The binder covers a patch where a helix, a short strand and the adjoining loops meet on the surface of a bacterial helix-turn-helix domain-containing protein. It is a nanobody (VHH), and residues are numbered sequentially along each chain, not by an antibody scheme. Every structure and effect here is predicted, with no binding measurements behind it.

Target sequence: MATKHLNQIDLAARWNISHRTLERWRWTGEGPRFVKLGGRVVYRLEDVEEYEREQIRASTADIPTKPAA

Starting nanobody, the first running best: AVQLQASGGGFVQPGGSLRLSCAASGFTFSNYDMGWFRQAPGKEREFVSAIMASGGATYYADSVKGRFTISRDNSKNTVYLQMNSLRAEDTATYYCAAMDLSDTYGRRPSFYWGQGTQVTVSS

The predicted pose of the binder on its target:
Amino acid sequence: MATKHLNQIDLAARWNISHRTLERWRWTGEGPRFVKLGGRVVYRLEDVEEYEREQIRASTADIPTKPAA
Amino acid sequence: AVQLQASGGGFVQPGGSLRLSCAASGFTFSNYDMGWFRQAPGKEREFVSAIMASGGATYYADSVKGRFTISRDNSKNTVYLQMNSLRAEDTATYYCAAMDLSDTYGRRPSFYWGQGTQVTVSS
């Protein structure tokens, strides 16, 4: 089992955004796939990386540049 | 059984105000993140606002930020949406939602949905 997971704090730090932005994106569906287990939210590293690649391919779509407070 | 009952919709002139309520039962309300979505005819259901169970953090769609205020009263198992400075674009059926705590995988969690309440903003 080599799958690495990031919690919300880890991912927010990786992208230099607020964890509140990630929370809002879970409600809106704008962010990467996540796993919700018993109320805990984790992100698989492979899904985070896929999201990053999606943002590169969508050169006219905005990468988040102004995170919510 | 989980039940969410939204109310408080109606007709209002642009610039007016409405307050929506959503009474919840069938689960431990204080443990659930709650939210509001809306759907105009011919459009997809869109996020409006959410309020977290712990700490009471609130989130808003950009289109309603500064005009709408979400709140909750755990003693009454009720979530509220105060809608001020209403515009024609706010016309929609508004749905209360509770975030399902089941194990999930995806970009969005599953939600329990209430019946909608109609909000019509017209001059």
């Amino acid at each position: 089992m080599a799958t690495k997971h990031l919690n919300q704090i880890d991912l927010a730090a990786r992208w230099n955004i607020s964890h509140r932005t990630l929370e809002r994106w879970r409600w809106t569906g704008e962010g990467p796939r996540f796993v919700k287990l018993g109320g805990r939210v984790v992100y698989r590293l492979e899904d985070v990386e896929e999201y990053e690649r999606e943002q590169i391919r969508a050169s006219t779509a905005d990468i988040p540049t102004k995170p919510a407070a | 059984a989980v039940q969410l009952q939204a109310s408080g919709g109606g007709f209002v002139q642009p610039g007016g105000s409405l307050r929506l309520s959503c009474a919840a039962s069938g689960f431990t309300f204080s443990n659930y993140d709650m939210g509001w979505f809306r759907q105009a005819p011919g459009k997809e259901r869109e996020f409006v606002s959410a309020i977290m169970a712990s700490g009471g953090a609130t989130y808003y769609a950009d289109s309603v930020k500064g005009r709408f205020t979400i709140s909750r009263d755990n003693s009454k198992n009720t979530v509220y949406l105060q809608m001020n400075s209403l515009r024609a674009e706010d016309t929609a059926t508004y749905y209360c939602a509770a975030m399902d705590l089941s194990d999930t995988y995806g970009r969005r969690p599953s939600f329990y949905w209430g019946q909608g309440t109609q909000v019509t903003v017209s001059s």

## Phenylalanine at 33

What does p.Asp33Phe do in the binder's CDR1? It is predicted to be deleterious. Asp33 lies near the target's Glu23, so removing a like charge might seem helpful, but the mutant cannot be placed reliably on the target and the cause stays open.

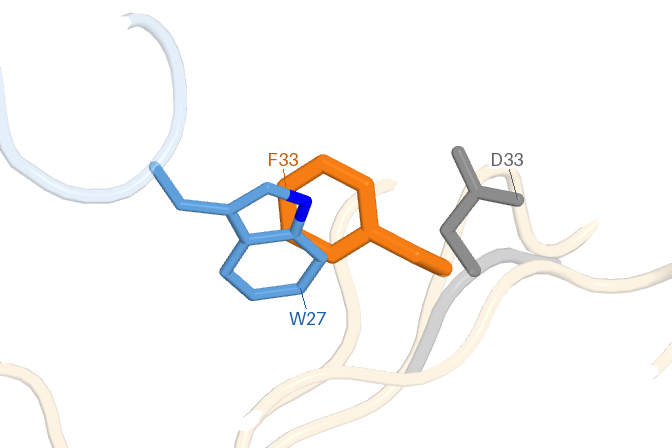
The p.Asp33Phe mutant is laid onto the earlier design's pose near target Trp27, with the old side chain gray, the new one orange and the target blue. Dashes in these pictures mark polar contacts in a single prediction; the text goes by what most predictions agree on, which may be fewer bonds.

## Phenylalanine at 35

How does the same ring fare nearby in CDR1, as p.Gly35Phe? Predicted affinity is lower. Gly35 only grazes the target's Trp27, and the mutant has no dependable binding position. There may be too little room for a ring.

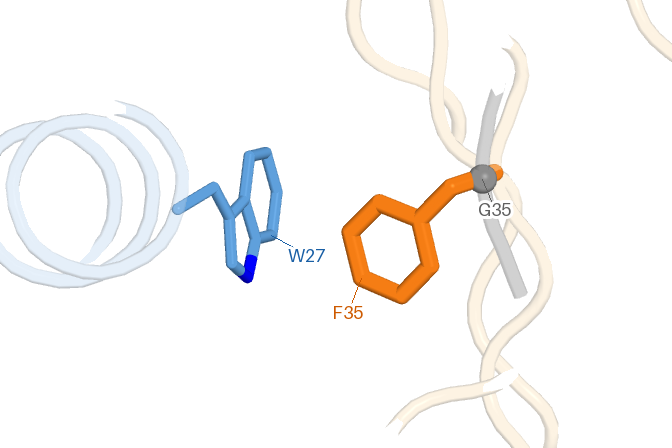
The p.Gly35Phe mutation is shown with target Trp27.

## Tyrosine at 103

What follows from p.Asp103Tyr in CDR3? It is expected to enhance affinity and becomes the running best. Aspartate lies against the target's Leu37 and hydrogen-bonds to its Gly38 backbone; tyrosine rests on target Val35 instead. Binder Leu101 now bonds backbone to backbone with Gly38, so the loop may profit from a new hydrophobic contact while keeping Gly38 partnered.

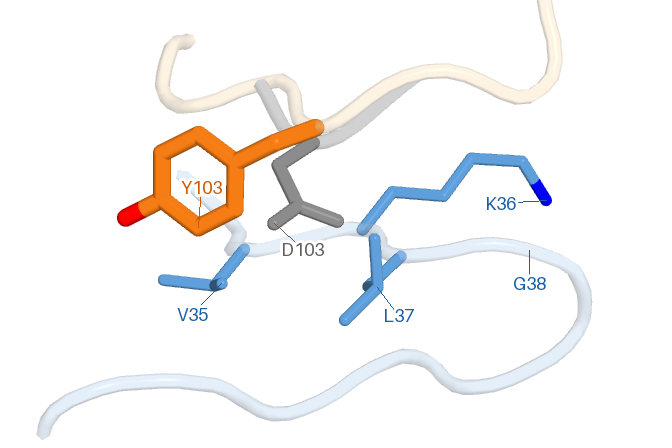
Target Val35, Lys36, Leu37 and Gly38 appear with p.Asp103Tyr.

## Serine at 107

What if CDR3 gives up a positive charge through p.Arg107Ser? The calculation disfavors it. Arginine lies against the target's Arg33 and forms a salt bridge with its Glu54, whereas serine only skims the surface. The bridge and packing probably outweigh repulsion between the two arginines.

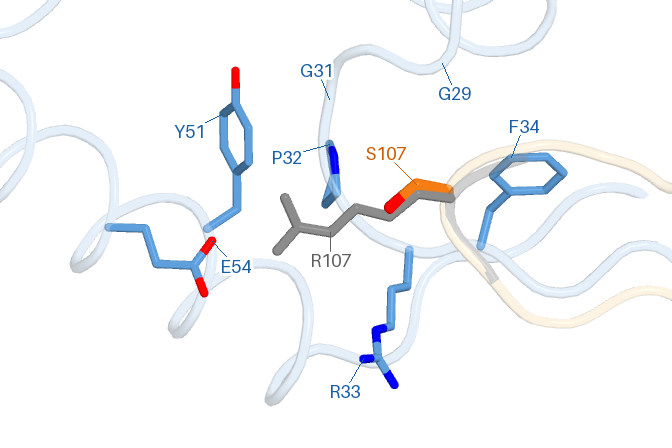
The view of p.Arg107Ser includes target Arg33, Phe34, Tyr51 and Glu54.

## Serine at 100

And if CDR3 gives up a negative charge, through p.Asp100Ser? Predicted affinity is higher, and Ser100 joins Tyr103 in the running best. Both aspartate and serine merely brush the target's Lys36, so the contacts do not explain the gain.

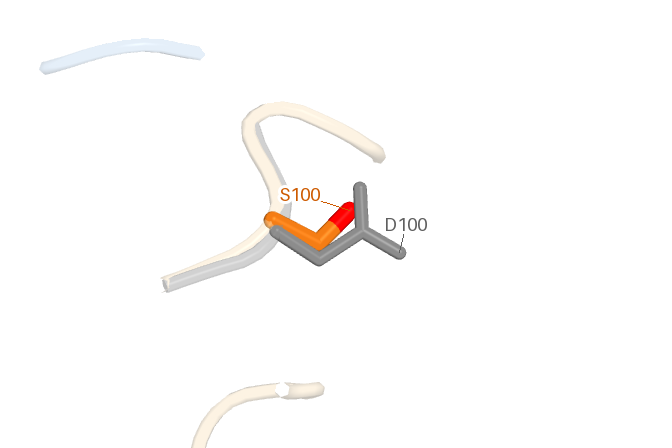
The p.Asp100Ser mutation is shown with no target residue near enough to draw.

## Glutamine at 105

How does an amide compare with a ring in the CDR3 mutant p.Tyr105Gln? The change is expected to reduce affinity. Tyrosine packs against the target's Arg33, Val35, Arg44 and Asp47, hydrogen-bonding to the last two. Glutamine keeps only Val35, suggesting that a polar group needs the right reach and shape here.

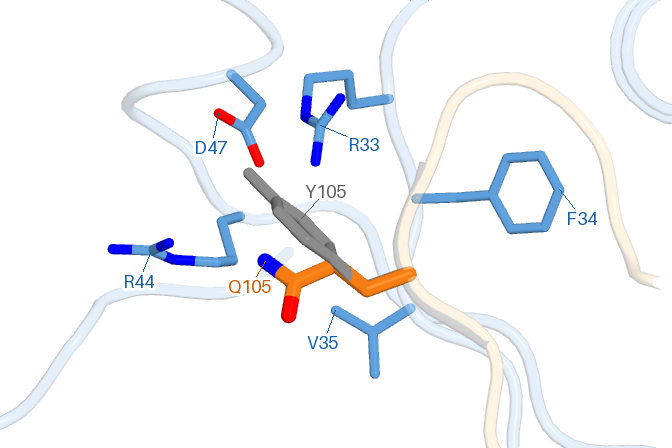
Target Arg33, Val35, Arg44 and Asp47 are drawn with p.Tyr105Gln.

## Isoleucine at 50

What comes of a larger hydrophobic side chain in CDR2, with p.Ala50Ile? It is predicted to be strongly deleterious. Isoleucine touches the target's Trp27, as alanine does, but binder Phe47 and Met52 lose their contact with that ring. The branched side chain appears to crowd a pocket that already fits the tryptophan.

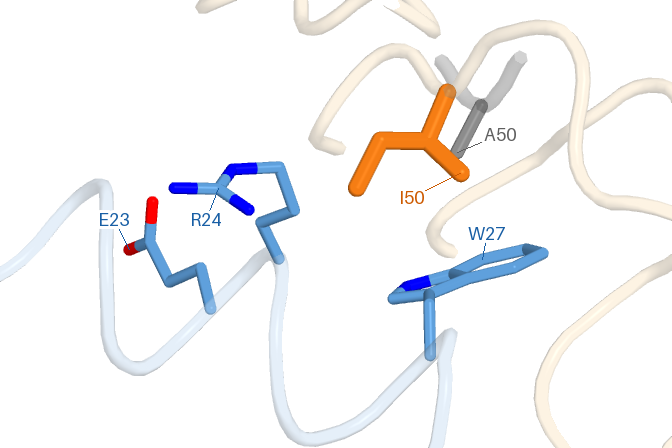
The p.Ala50Ile mutation appears with target Glu23, Arg24 and Trp27.

## Leucine at 105

Where does an aliphatic side chain rank, in p.Tyr105Leu? Its predicted affinity is lower than that of the running best. Leucine still meets the target's Arg33 and Arg44, but loses Val35, Asp47 and the hydrogen bonds. Hydrophobic bulk alone seems insufficient in this partly charged site.

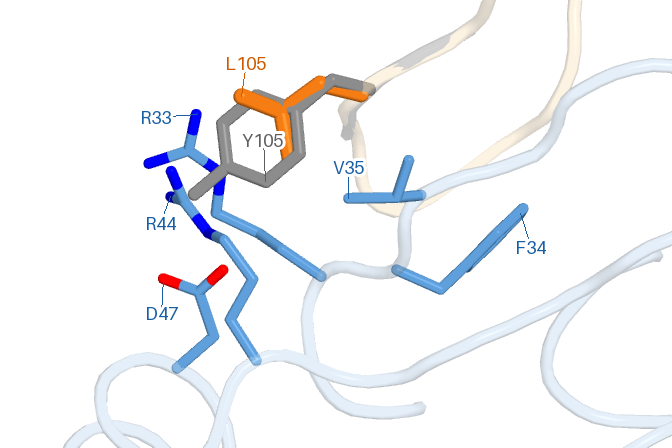
The view of p.Tyr105Leu includes target Arg33, Val35, Arg44 and Asp47.

## Arginine at 102

What does a new positive charge in CDR3, p.Ser102Arg, bring? It is predicted to be neutral, and the running best keeps serine. Either residue makes only glancing contact with the target's Lys36. Elsewhere, the backbone of binder Thr58 gains a hydrogen bond to target Arg20, with no evident net benefit.

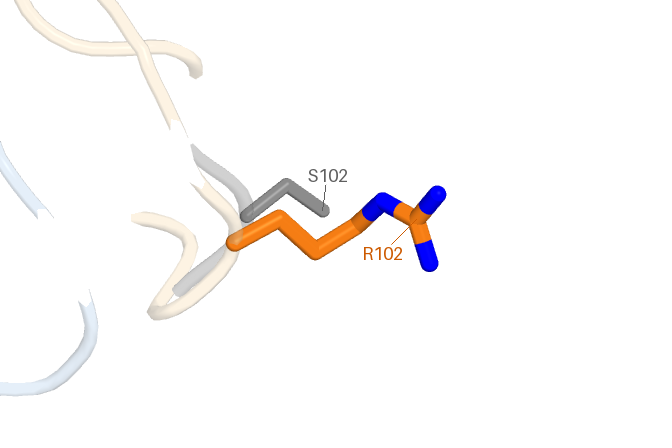
No target residue is close enough to be drawn with p.Ser102Arg.

## Glycine at 105

What happens when p.Tyr105Gly removes the side chain altogether? The mutant is disfavored by the calculation. Tyrosine's packing and hydrogen bonds give way to faint contact with the target's Arg33 and Phe34. Binder Tyr103 also leaves target Val35, and binder Thr104 loses its backbone bond to target Lys36. New contacts, including a salt bridge from binder Asp33 to that lysine, apparently fail to compensate.

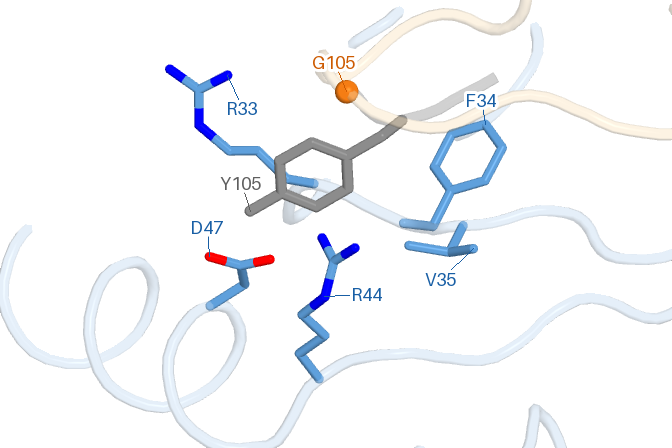
Target Arg33, Phe34, Val35, Arg44 and Asp47 accompany p.Tyr105Gly.

## Asparagine at 33

How does CDR1 respond to p.Asp33Asn, which keeps the size and removes the charge? Predicted affinity is far lower. In the running best, Asp33 rests against the target's Trp27; the mutant yields no trustworthy arrangement of the complex. With phenylalanine also disfavored, the carboxylate itself may matter, though these contacts do not show how.

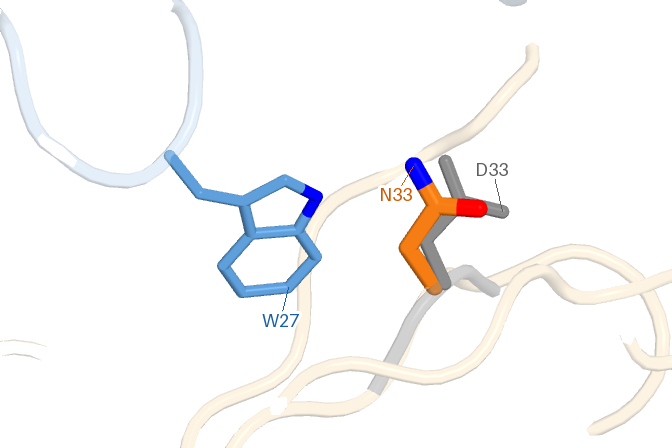
The p.Asp33Asn mutant is laid onto the earlier design's pose, with target Trp27 drawn.

## Tryptophan at 103

What is the effect of a larger ring in CDR3, p.Tyr103Trp? Predicted affinity is about the same, so tyrosine stays. Tryptophan retains the contact with target Val35 and adds its Leu37. Either aromatic seems to suit this hydrophobic stretch, and wider contact need not mean a better design.

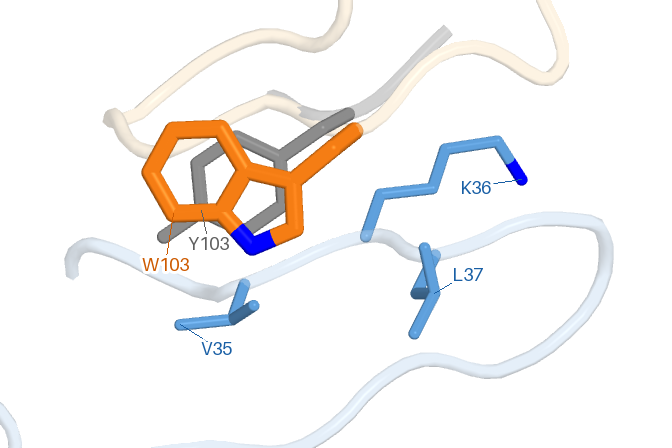
The p.Tyr103Trp mutation is shown with target Val35, Lys36 and Leu37.

## Alanine at 106

What does one added methyl group in CDR3 do, in p.Gly106Ala? It is expected to reduce affinity. Both residues form a backbone hydrogen bond with the target's Phe34, so the contacts offer no explanation. Glycine may more easily adopt the geometry needed beside the strand.

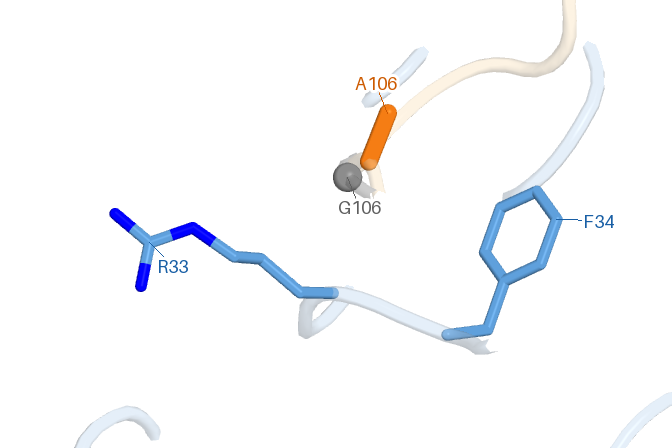
Target Arg33 and Phe34 appear with p.Gly106Ala.

## Glutamine at 59

How does p.Tyr59Gln play out in CDR2? The calculation neither favors nor disfavors it, and tyrosine is retained. Tyrosine lies against Arg20 and Glu23 on the target's helix. Glutamine hydrogen-bonds to Glu23 and the Arg20 backbone and leans on neighboring Arg24, in what looks like an even trade.

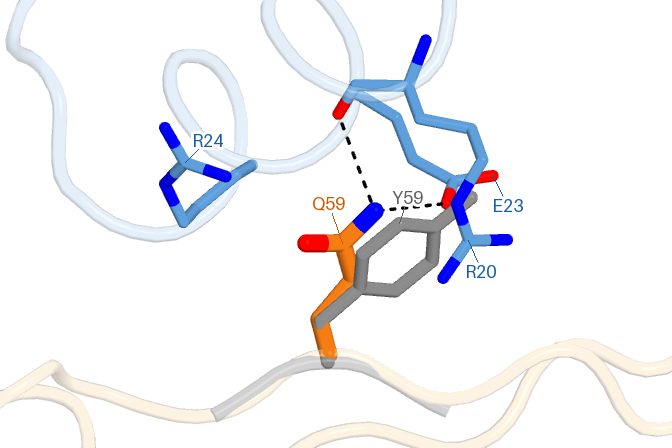
The view of p.Tyr59Gln includes target Arg20, Glu23 and Arg24.

## Glycine at 109

What if p.Pro109Gly swaps a rigid CDR3 residue for a flexible one? The mutation is predicted to be beneficial and enters the running best. Proline's contact with target Phe34 is replaced by a backbone-to-backbone hydrogen bond with target Arg26. Binder Arg108 loses its hydrogen bond to target Thr28 but settles against target Trp27. Glycine has a backbone NH and a freedom that proline lacks, either of which could help the loop meet the helix.

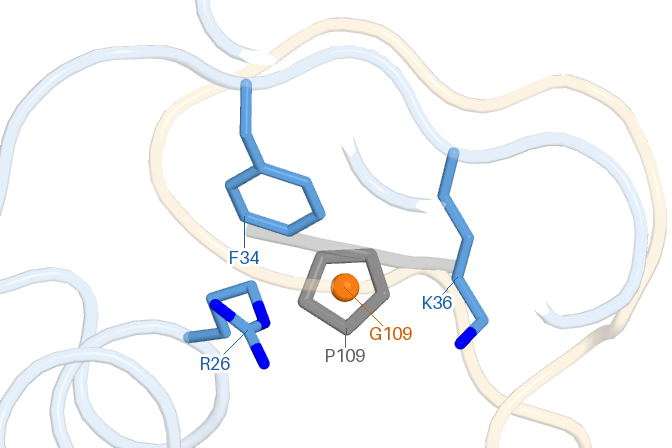
Target Arg26, Phe34 and Lys36 are drawn with p.Pro109Gly.

## Aspartate at 101

How does an acidic side chain fare in the CDR3 mutant p.Leu101Asp? Predicted affinity is lower. Leucine touches target Gly38 and pairs with its backbone. Aspartate contacts the target's Lys36 and Leu37 and hydrogen-bonds to its backbone at Gly38 and Gly39. Although other contacts also form, binder Tyr103 leaves target Val35, and binder Thr104 and Tyr105 lose hydrogen bonds to target Lys36 and Arg44, respectively. The local gains seem to pull the loop out of alignment.

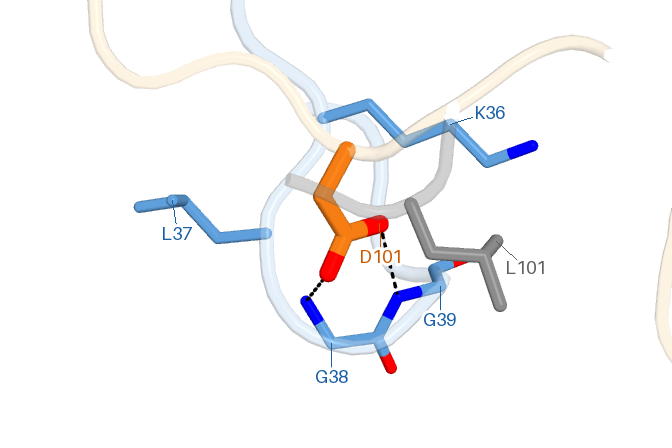
The p.Leu101Asp mutation appears with target Lys36, Leu37, Gly38 and Gly39.

## What the target wants

The best design overall is p.Asp100Ser+p.Asp103Tyr+p.Pro109Gly, with far higher predicted affinity than the starting nanobody.

Its sequence: AVQLQASGGGFVQPGGSLRLSCAASGFTFSNYDMGWFRQAPGKEREFVSAIMASGGATYYADSVKGRFTISRDNSKNTVYLQMNSLRAEDTATYYCAAMSLSYTYGRRGSFYWGQGTQVTVSS

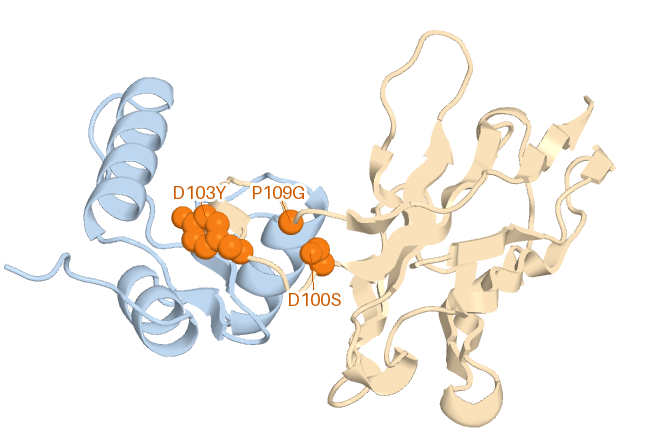
The whole final complex shows the target in pale blue and the binder in pale orange, with side chains that differ from the start as orange spheres.

The predictions favor a binder that cups the target's Trp27 and lays CDR3 along its strand. Binder Phe37, Phe47, Ala50, Met52, Met99, Arg108 and Phe111 surround the tryptophan, with a small side chain preferred at 50. The backbones of binder Leu101, Thr104 and Gly106 pair with target Gly38, Lys36 and Phe34, while binder Gly109 reaches the helix at target Arg26.

Along CDR3, the calculation favors serine over aspartate at 100, an aromatic ring at 103, tyrosine at 105 for both packing and hydrogen bonds, arginine at 107 opposite target Glu54, and glycine at 106 and 109. Binder positions 59 and 102 each tolerate the one alternative tried. The predictions argue against replacing binder Asp33, adding bulk at 35, 50 or 106, and placing aspartate at 101, where new contacts appear to cost the loop its fit along the strand.